Mutating a minibinder against a 4-vinyl reductase domain protein

The starting design was a 64-residue minibinder that laid two helices and adjoining loops against a mostly helical surface of its target, a 4-vinyl reductase (4VR) domain-containing protein from Aquisalimonas. Nothing was measured in a laboratory: every structure and every outcome here came from computation.

Target sequence: MAMVNSESVQRDPGTGECMLDGMAVLMLPREEMARLQGAATGGVAEAAWQSAARRSAAEWCRQEASRSPAEPATIVARYLDSLSRRGWGRFEVIYCRPSDCGAAVRVYNSPFAAAATRPEHSCRTFVAWLEGAMNWACDDPDLAAIAEERQCAAAGAEACEFVVRPSVICDDD

Starting binder sequence: KSFEEELIEEVVELIKEAQKENGSDEKVSREQLIAIYKMQALDKPQNQPIDDKLVDKARKLLKK

The predicted pose of the binder on its target:
């Protein structure tokens, strides 16, 4: 047998490659990303991690829109579906309204919540990914998408829930 | 300029921007730098291991 298949992941034991949606990828344990989030906690490192995560999400949306154009809300839904297929949990869109940077998303089986050692909101990478995707979708230089994890499985909820809202960009230099 | 060199330069810029935003010269550790790099690389076509030369280059750029 040359390949082992799942619905979106293809493995080739002969070459050692793992393909996802036509892209060669490295497979990492889910807990590794939770450890990396933990390493980038506090101060400058946390701000840089959040910024990197926002850029990653926005870039994915930009590339997907170029590859297969659709309405911004549809592109964001494809991004969240891609996260689900990659094992980041099951993402459900409650609503997505790019016209005012508004969204709400529920996530089951978050690896960040599963790795949490305290009963507190633990999924700031998802917060940043949602901010990045909605910043791209909103596409308004006067607004920033601000996301909040308003409930978290680490704190006892059945699922993590996130809300994204617009914030006006203030240039106070 | 290679893909990895471009990516590490982006990471340096992210850290400098975070320092400016926080009003702080706070340094990031080697482990934190690698974490930020891996997050930046996540949705790129390959998740290449960062090597010590790239990390050293990044740390020198951050001293400026």

On the binder's first helix, Leu14 lay against target Ser51, Ala52 and Arg55, and Glu17 formed a salt bridge with that arginine. Binder Ala18 and Gln19 met target Val44, while Asn22 and the loop residue Glu26 made hydrogen bonds to the target backbone at Gly43 and Val44, respectively.

On the second helix, binder Gln32 hydrogen-bonded to the backbone of target Ala39, Ala35 rested on target Leu36 and Trp49, and Ile36 on target Ala48. Binder Lys38 paired with target Glu32, and Met39 reached target Trp49, Ala52, Ala53 and Trp129. In the following loop, binder Leu42 met target Trp88 and Trp129, and Asp43 paired with target Arg86. Each step tested a mutation against the reference, meaning the best design up to that point.

The first step put histidine in place of Gln40, on the binder's second helix, and predicted affinity increased. The glutamine had only grazed target Ala52 and Arg55, and the histidine just brushed Ala52. Elsewhere, binder Ala18 lost contact with target Val44, and binder Asp43 with target Trp60. These changes offered no clear explanation for the gain. His40 was carried forward in the new reference.

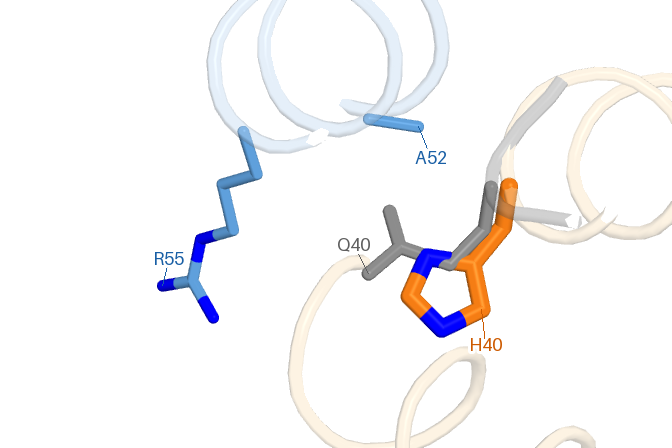
Histidine in place of binder Gln40 near target Ala52 and Arg55, with the old side chain gray, the new one orange and target residues blue, as in all the close-ups. The close-ups each come from a single predicted structure, whose polar contacts are dashed; the text goes by what most predictions agree on, which may be fewer bonds.

Tyrosine in place of Gln32, earlier on the same helix, was predicted to be strongly deleterious. The glutamine had hydrogen-bonded to the backbone of target Ala39 and rested against Ala45, whereas the variant could not be placed on the target reliably. A rigid aromatic ring probably could not reproduce that bond in the space used by a slender amide. Gln32 stayed.

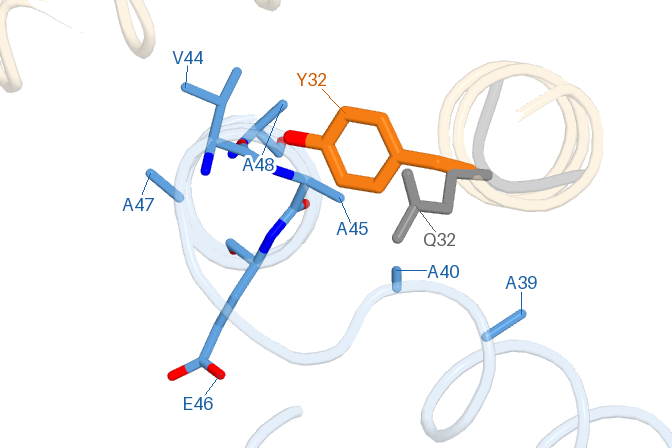
Tyrosine in place of binder Gln32, overlaid on the reference pose, near target Ala39, Val44 and Ala45.

With methionine in place of Glu26, in the loop between the binder's helices, predicted affinity was essentially unchanged. The glutamate had touched target Val44 and made a hydrogen bond to its backbone. Methionine only skimmed that residue, but binder Val28 came into contact with it. Either the new nonpolar contact made up for the loss or the bond had contributed little. The mutation was not adopted.

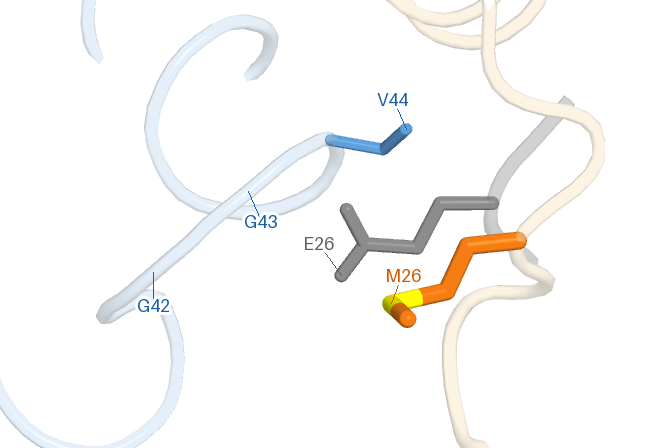
Methionine in place of binder Glu26, beside target Gly42, Gly43 and Val44.

The next step tried tyrosine in place of Ile36, on the second helix, giving a design expected to be a much weaker binder. In the reference, the isoleucine sat against target Ala45 and Ala48; with tyrosine, no dependable binding arrangement emerged. Alanines let a partner helix approach closely, so the site may have depended on the particular fit of a compact, branched hydrocarbon. Ile36 was retained.

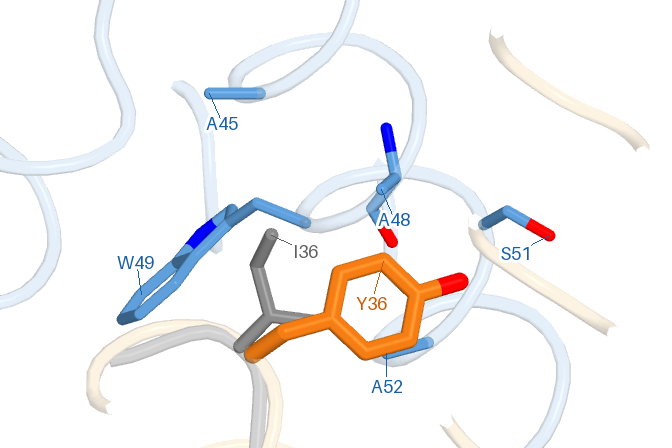
Tyrosine in place of binder Ile36, overlaid on the reference pose, near target Ala45, Ala48 and Trp49.

Lysine in place of Glu17, on the first helix, was predicted to be neutral. The salt bridge to target Arg55 disappeared, and the lysine found no lasting partner. Even a charge reversal was therefore tolerated, perhaps because a flexible lysine can turn away into water, which also competes with exposed ion pairs. The reference kept Glu17.

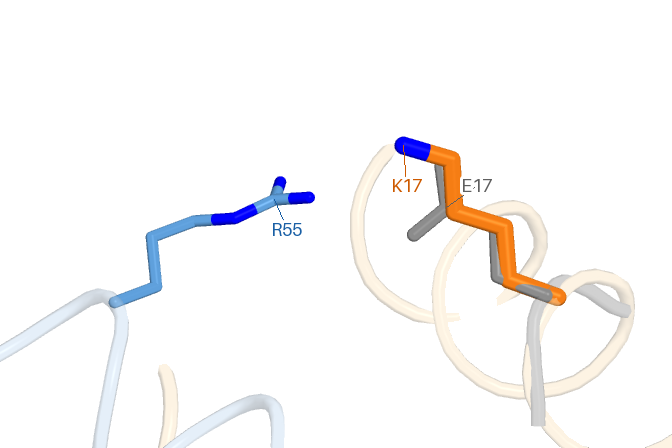
Lysine in place of binder Glu17, shown with target Arg55.

A design with tyrosine in place of Met39 was predicted to bind far more weakly. From the second helix, the methionine had fitted among target Trp49, Ala52, Ala53 and Trp129, and without it the binder's position became uncertain. Methionine is nonpolar and can bend around neighboring rings. Tyrosine is broad, stiff and tipped with a hydroxyl, and plausibly could not follow the same contours. The mutation was discarded.

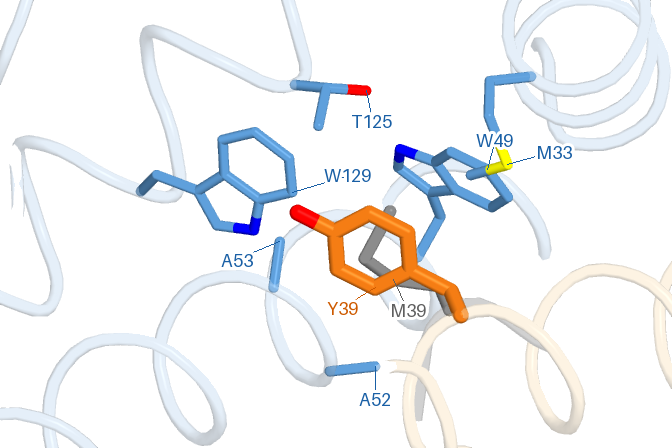
Tyrosine in place of binder Met39, overlaid on the reference pose, among target Trp49, Ala52, Ala53 and Trp129.

Aspartate in place of Gln19, on the first helix, left predicted affinity about where it was. Like the glutamine, it lay against target Val44. Nearby, binder Glu26 lost both its contact and its backbone hydrogen bond with Val44, while binder Val28 exchanged target Ala45 for Val44. This edge of the interface seemed able to rearrange at little cost, but Gln19 remained in the reference.

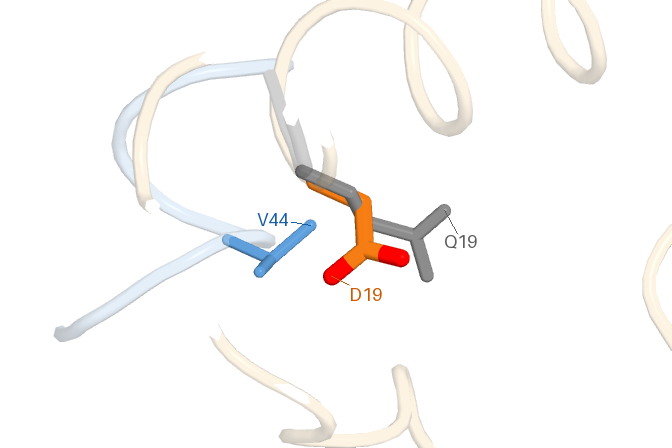
Aspartate in place of binder Gln19, next to target Val44.

Returning to the second helix, aspartate in place of Ile36 was computed to be highly unfavorable. The isoleucine's contacts with target Ala45 and Ala48 gave way to a complex with no trustworthy pose. Aspartate is small, so excess bulk could not be the whole story at this position. It probably removed useful nonpolar surface and set a charge against methyl groups that could not compensate for lost water. The reference stood.

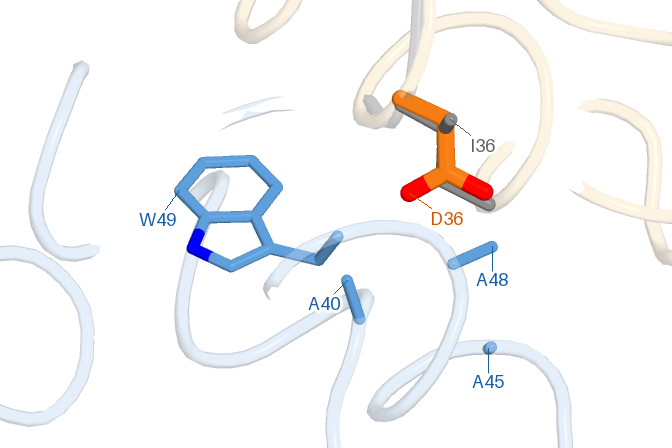
Aspartate in place of binder Ile36, overlaid on the reference pose, near target Ala40, Ala45, Ala48 and Trp49.

Predicted affinity decreased sharply with phenylalanine in place of Ile36. Once more, a defined seat on target Ala45 and Ala48 was replaced by an unreliable placement. Phenylalanine has neither a charge nor tyrosine's hydroxyl, so being hydrophobic was apparently not enough. Shape seemed to matter too, and the isoleucine was kept.

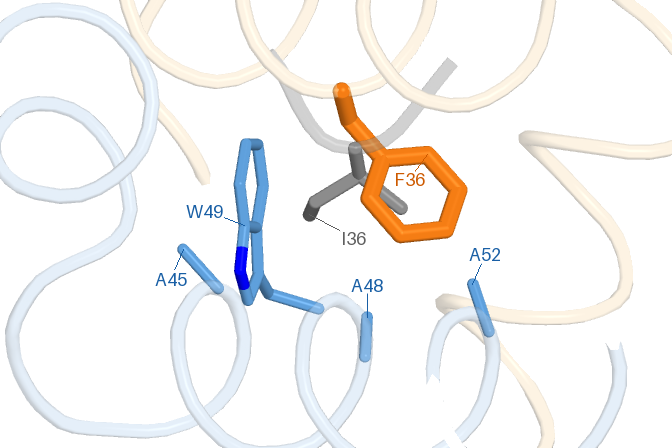
Phenylalanine in place of binder Ile36, with target Ala45, Ala48, Trp49 and Ala52.

On the first helix, phenylalanine in place of Ile15 was predicted to be deleterious. The isoleucine had hardly reached target Val44 and Ala48, and the ring pressed against both. Binder Ala18 and Asn22 also gained contact with Val44, and binder Ile36 with target Trp49. However, binder Val28 left target Ala45, and binder Gln32 lost its hydrogen bond to the backbone of Ala39. The larger side chain may have shifted the binder at a cost that the added contacts did not repay. Ile15 stayed.

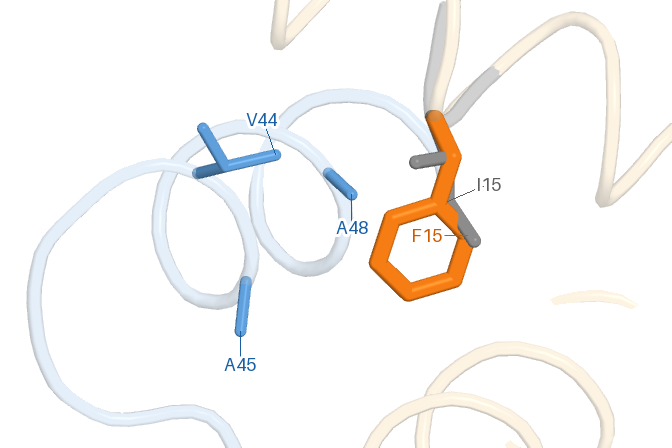
Phenylalanine in place of binder Ile15, facing target Val44, Ala45 and Ala48.

Arginine in place of Gln19 was computed to be neither favorable nor unfavorable. It preserved the contact with target Val44, although binder Val28 moved off target Ala45. Neutral, negative and positive side chains had now fared alike here, suggesting that their carbon atoms touched the valine while their polar ends stayed in water. The reference did not change.

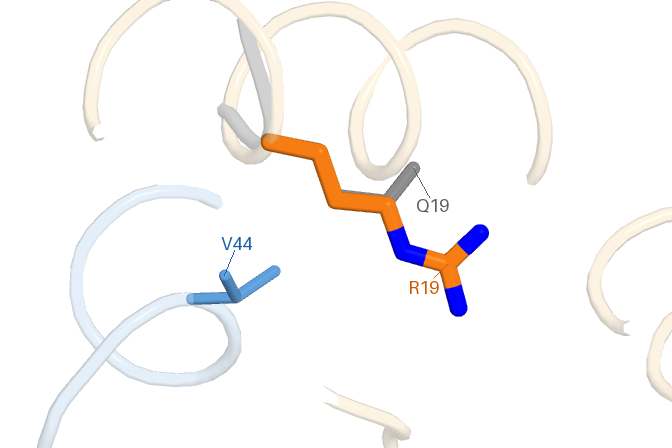
Arginine in place of binder Gln19, next to target Val44.

With glutamine in place of Ile36, the design was predicted to bind much more weakly. Nothing reliable could be modelled to replace the isoleucine's fit against target Ala45 and Ala48. Glutamine is uncharged and fairly close to isoleucine in size, but its amide needs hydrogen-bond partners that alanine side chains cannot provide. This again pointed to a need for a nonpolar group of suitable shape, and the mutation was dropped.

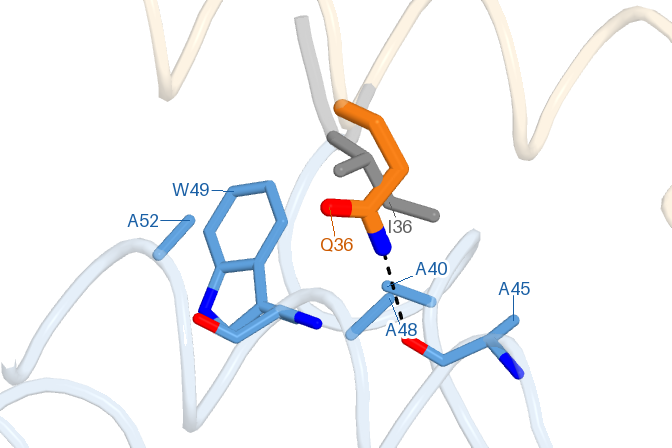
Glutamine in place of binder Ile36, overlaid on the reference pose, near target Ala45, Ala48, Trp49 and Ala52.

Isoleucine in place of Lys38, on the second helix, produced a design expected to be a stronger binder. The lysine had formed a salt bridge with target Glu32 and leaned on Leu36. Isoleucine gave up the bridge, kept Leu36 and added target Met33, while binder Pro49 gained contact with target Leu26. Covering more of this hydrophobic patch was probably worth more than the ion pair. The design with His40 and Ile38 became the reference.

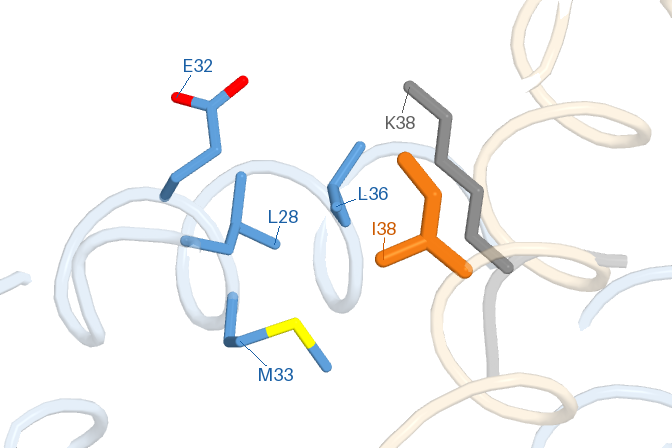
Isoleucine in place of binder Lys38, among target Leu28, Glu32, Met33 and Leu36.

In the loop after the second helix, lysine in place of Gln46 was computed to be unfavorable. The glutamine had rested on target Leu26, but the lysine held no steady contact. Binder Pro49 also parted from Leu26, and binder Ile38 from target Met33. A charged side chain may have drawn the loop away from this nonpolar surface and disturbed its neighbors. Gln46 was retained.

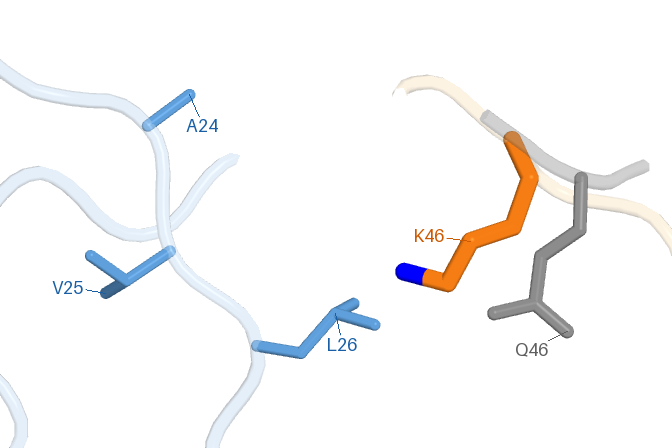
Lysine in place of binder Gln46, near target Ala24, Val25 and Leu26.

Asparagine in place of Lys44, in the same loop, caused a large decrease in predicted affinity. The lysine had only lightly touched target Met23 and Ala24, and the asparagine made no persistent contact. Binder Ile36 lost target Ala45, and binder Pro49 lost target Leu26. The lysine's faint contacts hardly explained so large an effect, although it might have helped shape the loop. The reference kept Lys44.

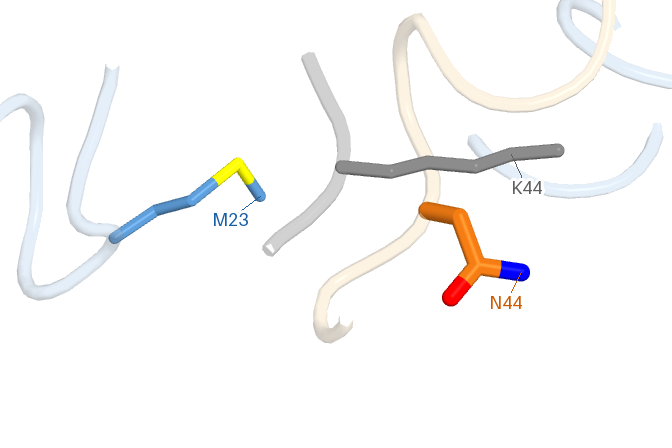
Asparagine in place of binder Lys44, shown with target Met23.

Arginine in place of Ile36 was predicted to be severely deleterious. Where the isoleucine had nestled against target Ala45 and Ala48, the long, charged side chain left the binder without a credible pose. It was likely mismatched in both shape and polarity, in keeping with the other replacements at this position. Ile36 remained.

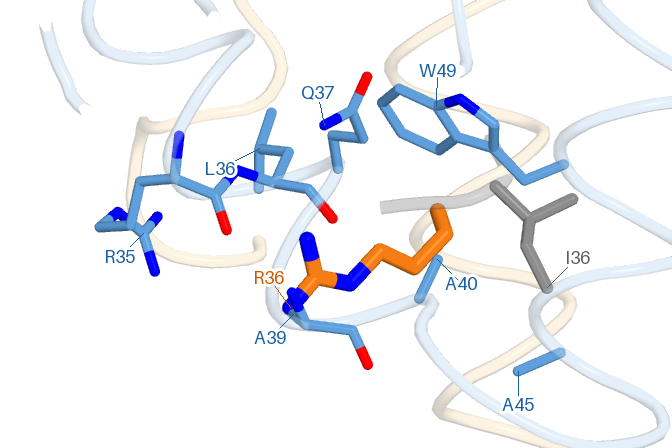
Arginine in place of binder Ile36, overlaid on the reference pose, near target Leu36, Ala40, Ala45 and Trp49.

The best design overall carried histidine in place of Gln40 and isoleucine in place of Lys38. Its interface was modelled with confidence, and it was predicted to bind more tightly than the starting design.

Final binder sequence: KSFEEELIEEVVELIKEAQKENGSDEKVSREQLIAIYIMHALDKPQNQPIDDKLVDKARKLLKK

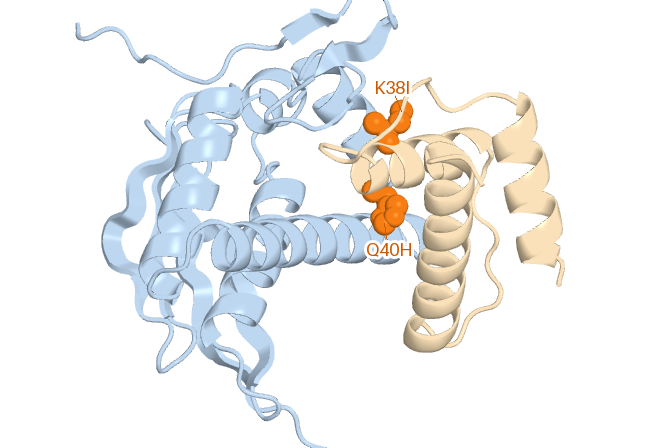
The final complex, with the target pale blue, the binder pale orange and the changed side chains, Ile38 and His40, as orange spheres.

For this target, the predictions favor a closely fitted, largely nonpolar second helix. They favor isoleucine at binder position 36 against target Ala45 and Ala48, where aromatic, polar and charged replacements all fared very poorly. They also favor flexible methionine at 39 among the target's tryptophans, and glutamine at 32 to bond with the backbone of target Ala39, though each was compared only with tyrosine. At 38, hydrophobic contact with target Met33 and Leu36 was preferred to a salt bridge, and at 40, histidine was preferred to glutamine for reasons that stayed unclear.

Binder positions 17, 19 and 26 tolerated changes of charge without a predicted gain, while Leu14, Ala35 and the other unmutated contacts went untested. The predictions argue for keeping Lys44 and Gln46 in the loop, and for avoiding aromatic rings at 15, 32, 36 and 39, where the target's alanine-rich surface seems to leave little room for them.